Student: The surface this binder covers includes a stretch of exposed strand, with helices and loops around it, on a Uma2 family endonuclease from Cyanophyceae.

The target is: MQVQTENKIYIPEEYFLLEETAENQHEYRNGEIIPMTGGTTNHNEIASNFCAYLKLALKSKNYRVFISDITLSIPDYNLYTYPDLMIIEGQPSYYQNRNNTVTNPSIIVEVLSKSTANYDRGEKFKIYRSIPDFKEYILIDQYQFYLMLAFPYDALL

The starting 67-residue minibinder is: MTLEERIEFFKDIKKFLGKLMPDVEDPEFDPGVFSDVKMEENDYMLVSYRSEPIYLLNSKNEIVREI

Here is the predicted structure of the unmutated complex.
């Protein structure tokens, strides 16, 4: 079944039902259901190696690392998406008791793709910083720039 | 997490990922390169190209520190 997103505005409940049977992942942004393009081998290698790094670096701490097939729910911004990596301190909090949908990452990692670069750079940090446990957004630019890490900062140092 | 702990984390990430990124020459550093990232007044950004120093930027994209 193909979704004709250009002509219709969906509510989140419709998105979840459609996403359950979809062959490919989609984001939901403010009523739009947007197909996510598959990554290149380079994108996949960066994300998978960074996952391995994080699991090793966080091994002795109470962190969980999730890869790109877990949904991040930010209902106040009407956004449901699949970050490349999410790090949760402690236990996942589930949106509406959905065991594939979390609300509480402290670190979010995105590896830029050509199709999502501007949205990933512009709007997502603002939206992600609304997450109560959020600490930092890591953006890896495989095309022009090596690494960016954005974060709220308490100047009480 | 302290600022210094964050800087060390960033250095480790940069070192780990360095071999995976395209082998291109660093462009001239432009503190506005990520100015499209929407930040609040108390937000900061660490930015580094492949071989350049690490730069700490404030929400106005001004260099606060070069590491």

How do they fit together?

Tutor: The binder's first strand pairs with the target strand running from L147 to F151. Its first helix lies over target F50, Y53 and L147, and a long loop crosses target R121 to R129. All structures and outcomes here come from a prediction model, and real binding may differ. Each mutant is compared with the reference, the best binder so far.

Student: Suppose M21->F is present, just past the first helix. Does the binder become poorer?

Tutor: Yes, much poorer in the prediction. Binder M21 rests against target I140 and F145, but with phenylalanine the model finds no reliable placement for the binder. A rigid ring may not fit where flexible methionine does.

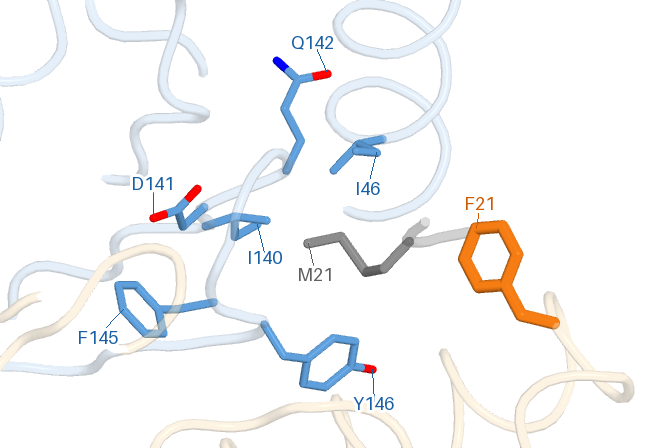
M21->F overlaid on the reference pose near target I140 and F145, with the old side chain gray, the new one orange and target residues blue. In every panel, a dashed line is a polar contact in that particular model; the text counts only contacts that most of the models share.

Student: After L46->M and V47->W in the first strand, how well does it bind?

Tutor: Far less well, by prediction. Binder M46 keeps leucine's backbone hydrogen bond to target L149 and its contact with F151. Position 47 only grazes the target either way. Binder F9 loses target L54 and E136, so the added bulk may disturb the helix, though neither mutation can be singled out.

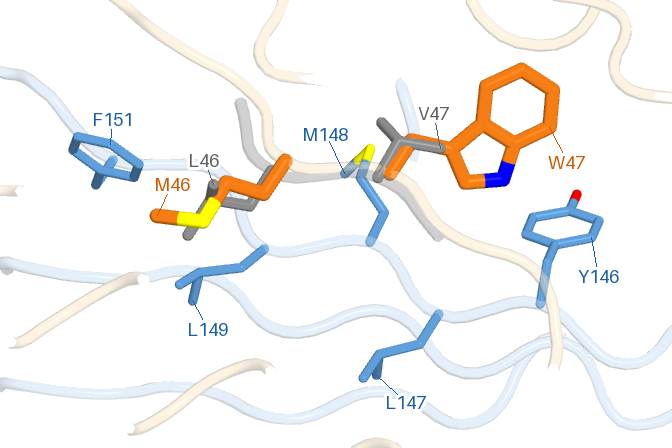
L46->M and V47->W beside target L147, M148, L149 and F151.

Student: Is the mutant with F10->I and L17->T, both in the first helix, an upgrade or a downgrade?

Tutor: A large predicted downgrade. Binder F10 spans target L147, M148 and L149, whereas isoleucine reaches only L149. Threonine at 17 keeps target F50 but gives up I140. Both side chains shrink, and together they probably leave this hydrophobic surface poorly covered.

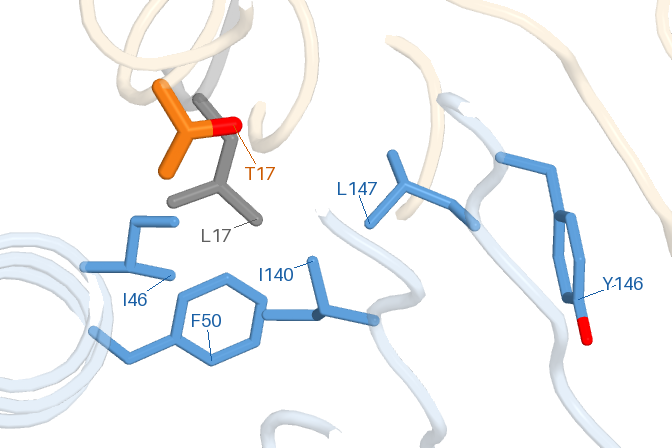
L17->T near target F50, I140 and L147.

Student: Suppose L46->W is present on its own. Is binding poorer?

Tutor: Yes, the model expects far poorer binding. Binder L46 bonds to the backbone of target L149 and leans on F151, while the tryptophan mutant has no dependable docked position. The large ring is probably too much for this spot in the strand pairing.

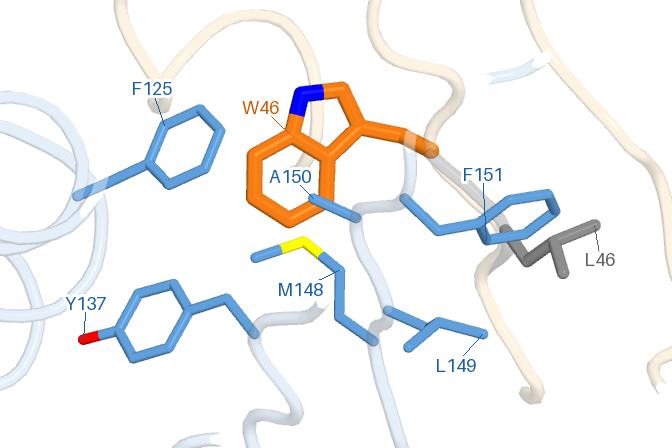
L46->W near target M148, L149, A150 and F151.

Student: After I13->D in the first helix, how does it fare?

Tutor: Probably far worse. Binder I13 nestles among target F50, Y53 and L147. Aspartate still meets the aromatic rings and hydrogen-bonds to Y53, but loses L147. That bond is unlikely to repay the cost of burying a charge in an oily patch.

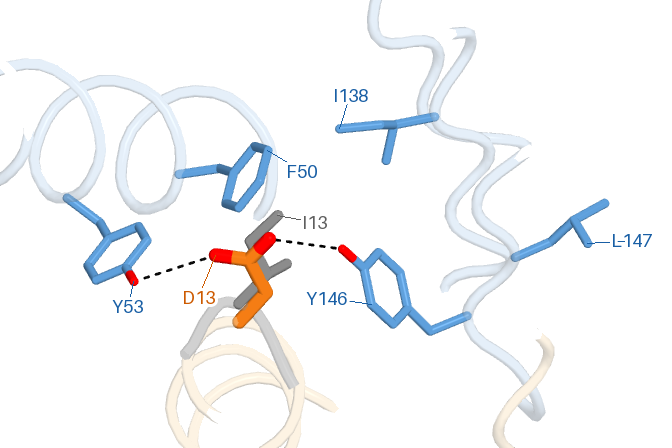
I13->D among target F50, Y53 and L147.

Student: Is E28->P, in the long loop, an upgrade or a downgrade?

Tutor: A predicted upgrade, so it becomes the reference. Neither residue holds a steady target contact here, although binder Y44 gains a hydrogen bond to the backbone of target L157. Proline may stiffen the loop in a useful shape, but the local contacts offer no explanation.

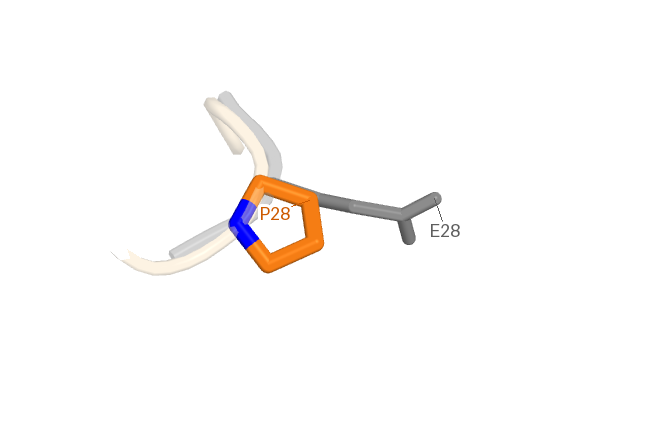
E28->P, with no target residue near enough to draw.

Student: Suppose P22->S is added, earlier in that loop. Does the binder get poorer?

Tutor: Yes, it is predicted to. Proline and serine both touch target F145, so the contacts don't account for the drop. Serine is more flexible and more polar, which may suit this turn beside an aromatic ring less well.

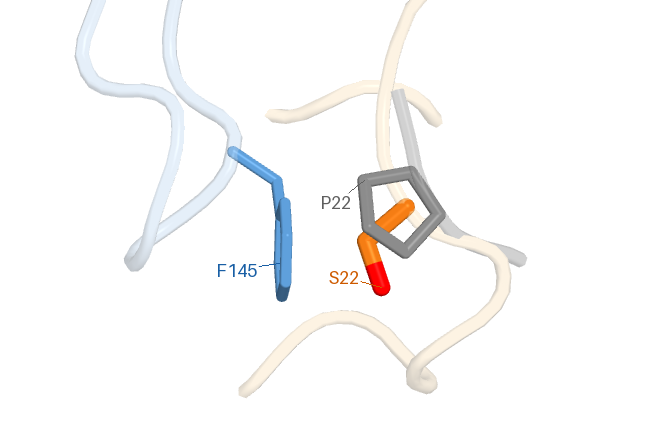
P22->S beside target F145.

Student: After L3->A, near the start of the first helix, how well does it bind?

Tutor: Much less well, the model suggests. Binder L3 touches target F151, Y153 and L157, and alanine retains only L157. Binder Y44 also loses its hold on L157. Leucine's length seems necessary to fill this corner against the aromatic rings.

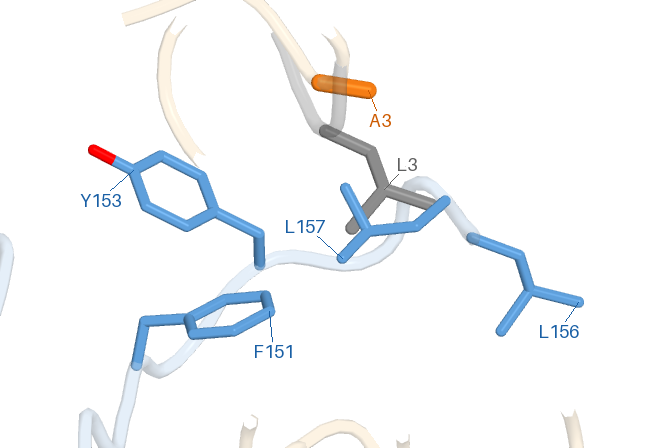
L3->A near target F151, Y153 and L157.

Student: Is K38->R in the long loop, together with L46->A, an upgrade or a downgrade?

Tutor: A downgrade in the prediction. Arginine keeps the backbone hydrogen bond to target G122 but loses lysine's salt bridge to E123. Alanine keeps the strand pairing with target L149 but no longer reaches F151. Either loss could be responsible.

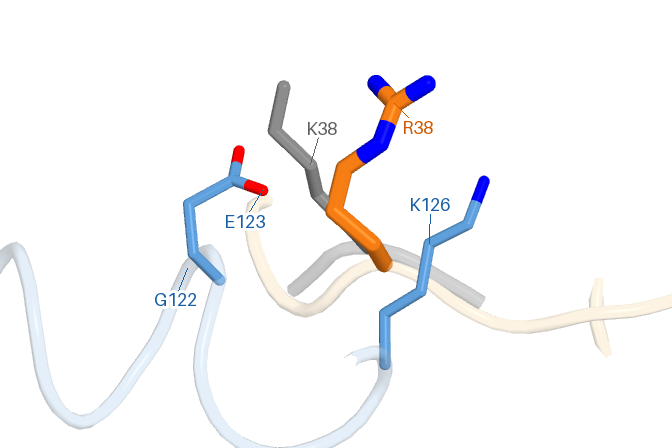
K38->R near target G122, E123 and K126.

Student: Suppose Y44->L and L56->T are present, in the first and second strands. Is the binder poorer?

Tutor: Yes, far poorer by prediction. Binder Y44 pairs with the backbone of target F151 and lies against F151, Y153, L156 and L157, while binder L56 also touches F151. The mutant cannot be placed with confidence. Trimming both side chains may undo this hydrophobic cluster, though their shares are unknown.

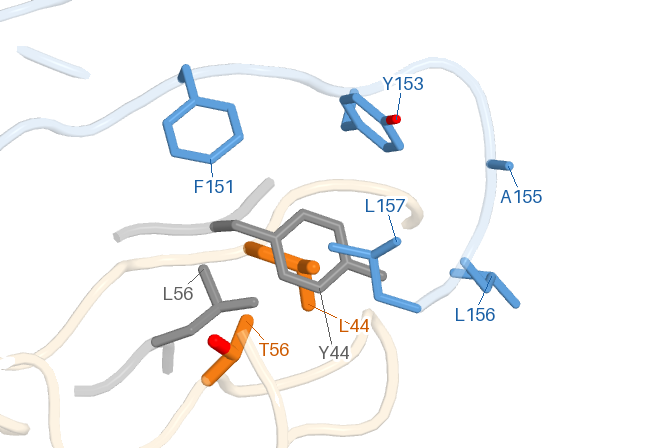
Y44->L and L56->T overlaid on the reference pose near target F151, Y153, L156 and L157.

Student: After S48->A, at the end of the first strand, how well does it bind?

Tutor: Probably better, and this mutation joins E28->P in the reference. Alanine preserves serine's backbone hydrogen bond to target L147 and adds a nonpolar contact with it. Binder F34 also gains target R121, L139 and L147, although binder I13 loses L147. Removing a hydroxyl plausibly suits these hydrophobic surroundings.

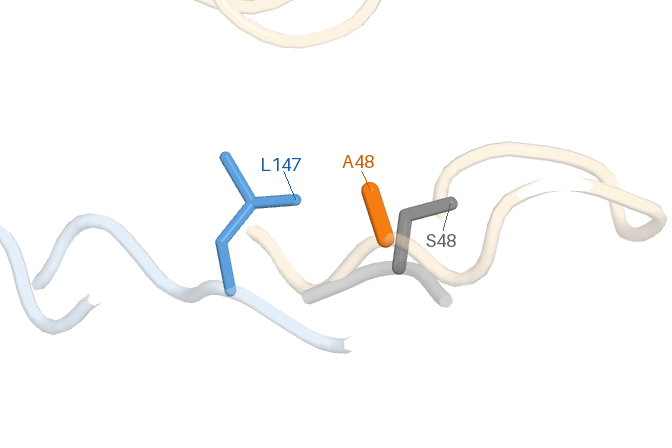
S48->A beside target L147.

Student: Is L46->V with Y49->M, in the loop after that strand, an upgrade or a downgrade?

Tutor: Neither; the prediction is a sideways move, and the reference stays. Like leucine, valine pairs with target L149 and touches F151. Methionine takes over tyrosine's contact with target Y146. In this combination, a compact branched side chain appears adequate at 46.

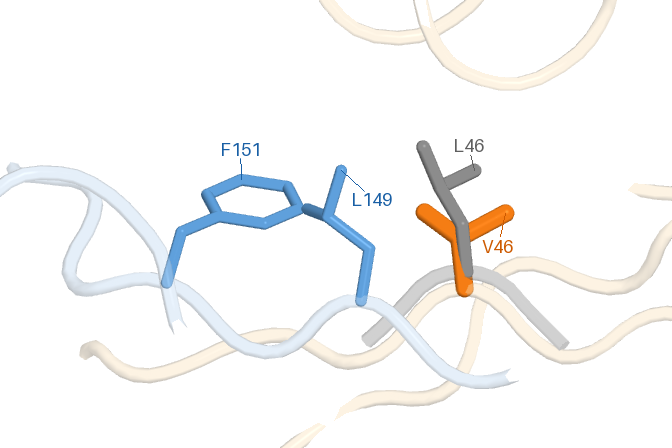
L46->V beside target L149 and F151.

Student: Suppose D43->Y is present, at the start of the first strand. Does binding suffer?

Tutor: Yes, it is expected to. Binder D43 lies against target F125 and forms a salt bridge with R129. Tyrosine touches both and also reaches A150, F151 and P152, but cannot make the bridge. The charge pairing seems worth more than the wider contact.

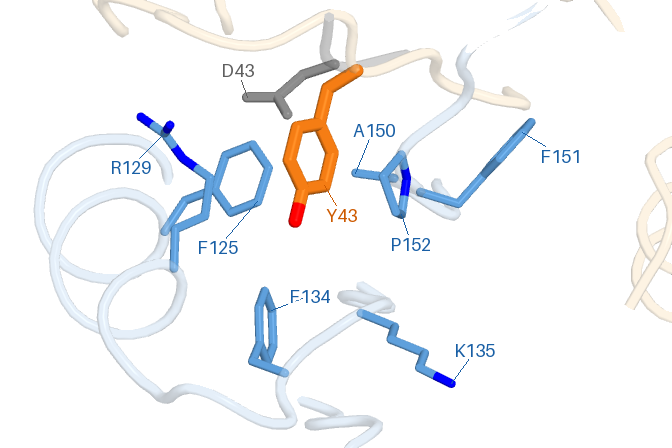
D43->Y near target F125, R129, A150, F151 and P152.

Student: After R6->K in the first helix, how well does it bind?

Tutor: Probably about as well as before, so arginine stays. Lysine keeps the salt bridge to target E136 and the contact with F151, while losing L149. Either long, positively charged side chain appears to serve.

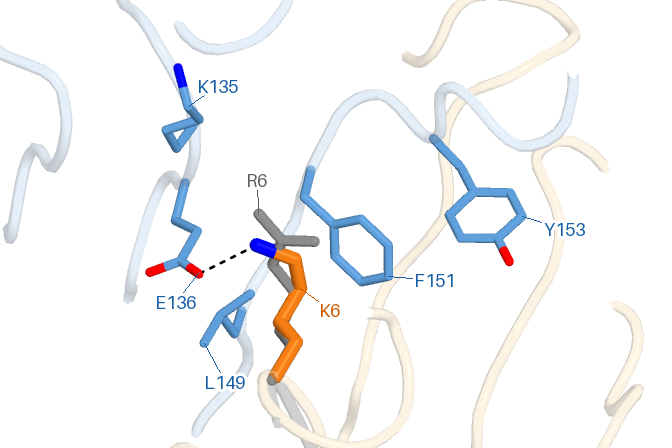
R6->K near target E136, L149 and F151.

Student: Is D43->L an upgrade or a downgrade?

Tutor: A predicted downgrade. Leucine touches target F125 and F151 but loses R129 altogether. Both uncharged replacements for binder D43 do worse, which strengthens the inference that the salt bridge matters.

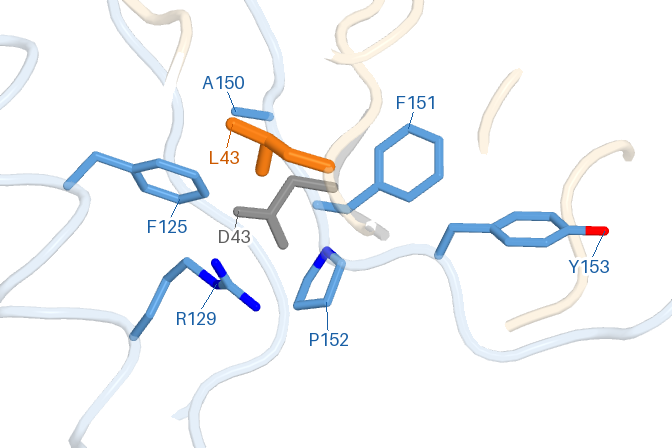
D43->L near target F125, R129 and F151.

Student: Suppose Y49->D is present. Does the binder become poorer?

Tutor: No, it is predicted to be about as good, and the reference is unchanged. Aspartate touches target Y146, as tyrosine does. Binder position 49 apparently needs no ring and accepts a charge that position 13 does not, perhaps because it is more exposed to water.

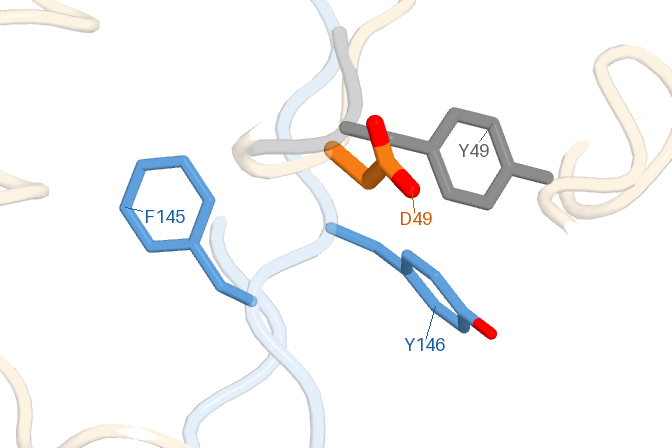
Y49->D near target F145 and Y146.

Student: After L20->F, at the end of the first helix, how does it fare?

Tutor: Probably less well. Binder L20 touches target I46 and N49, but phenylalanine keeps only N49. Binder E25 also loses its backbone hydrogen bond to target F145, and binder P27 loses Q144. The ring may nudge the following loop out of place.

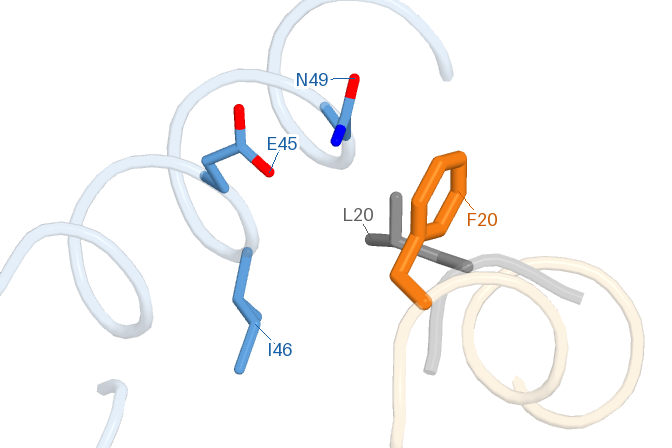
L20->F near target E45, I46 and N49.

Student: Is Y49->S with E52->G, both in the loop after the first strand, an upgrade or a downgrade?

Tutor: An upgrade by prediction, and both enter the reference. Serine still touches target Y146, and position 52 has no lasting target contact before or after. Binder M21 gains target I140 and F145 and binder V37 gains M148, while binder A48 loses its side-chain contact with L147. Glycine might ease the turn, but neither mutation can take the credit alone.

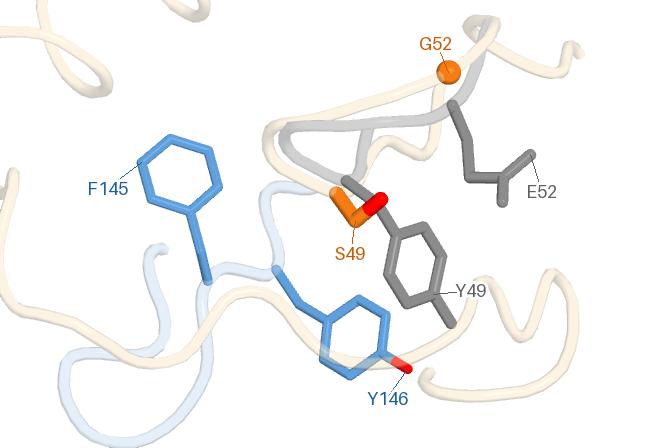
Y49->S and E52->G, with target F145 and Y146.

Student: Suppose N42->D, just before the first strand, comes with M45->R within it. Is binding poorer?

Tutor: No, the model rates it about the same, so neither is kept. Aspartate turns asparagine's hydrogen bond with target R129 into a salt bridge and keeps the backbone bond to Y153. Arginine retains methionine's contact with target M148 and adds A150. The new contacts bring no clear net benefit.

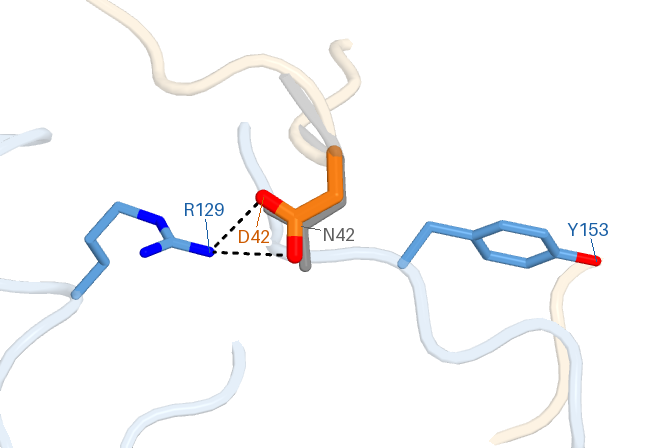
N42->D near target R129 and Y153.

Student: Which design comes out best overall?

Tutor: The one carrying E28->P, S48->A, Y49->S and E52->G. It is predicted to bind far better than the start, with a confidently modelled interface.

Its sequence is: MTLEERIEFFKDIKKFLGKLMPDVEDPPFDPGVFSDVKMEENDYMLVASRSGPIYLLNSKNEIVREI

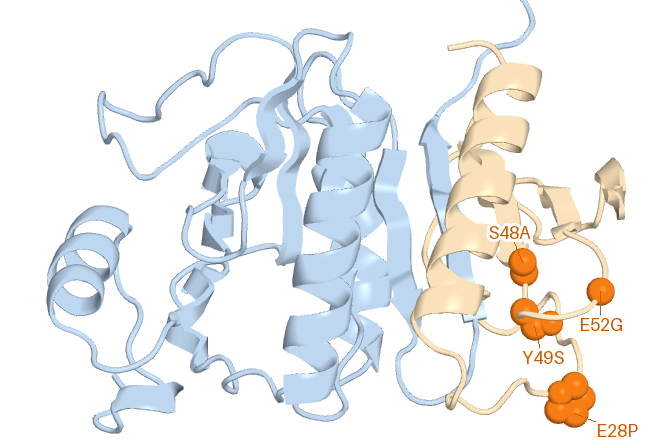
The final complex, with the target pale blue, the binder pale orange and side chains that differ from the start as orange spheres.

Student: What does this target want from a binder?

Tutor: The predictions favor a strand whose backbone pairs with target L147, L149 and F151 through binder positions 48, 46 and 44. Alanine is preferred to serine at 48, and leucine suits 46, with valine tolerated in the pair tested. Binder L3, Y44 and L56 cluster around target F151.

They also favor a hydrophobic helix face, with binder F10, I13 and L17 covering target F50, I140 and L147 to L149, followed by leucine at 20 and methionine at 21. Around that, they prefer aspartate at 43 for target R129 and accept arginine or lysine at 6 for target E136. Binder K38 pairs with target E123. In the loops, proline is favored at 22 and 28, while 49 is permissive and does best as serine alongside G52.

The predictions argue against large rings at 20, 21 or 46, a buried charge at 13, and shrinking L3 or the pairs F10 with L17 and Y44 with L56. They also discourage trading the salt bridge at 43 for hydrophobic contact.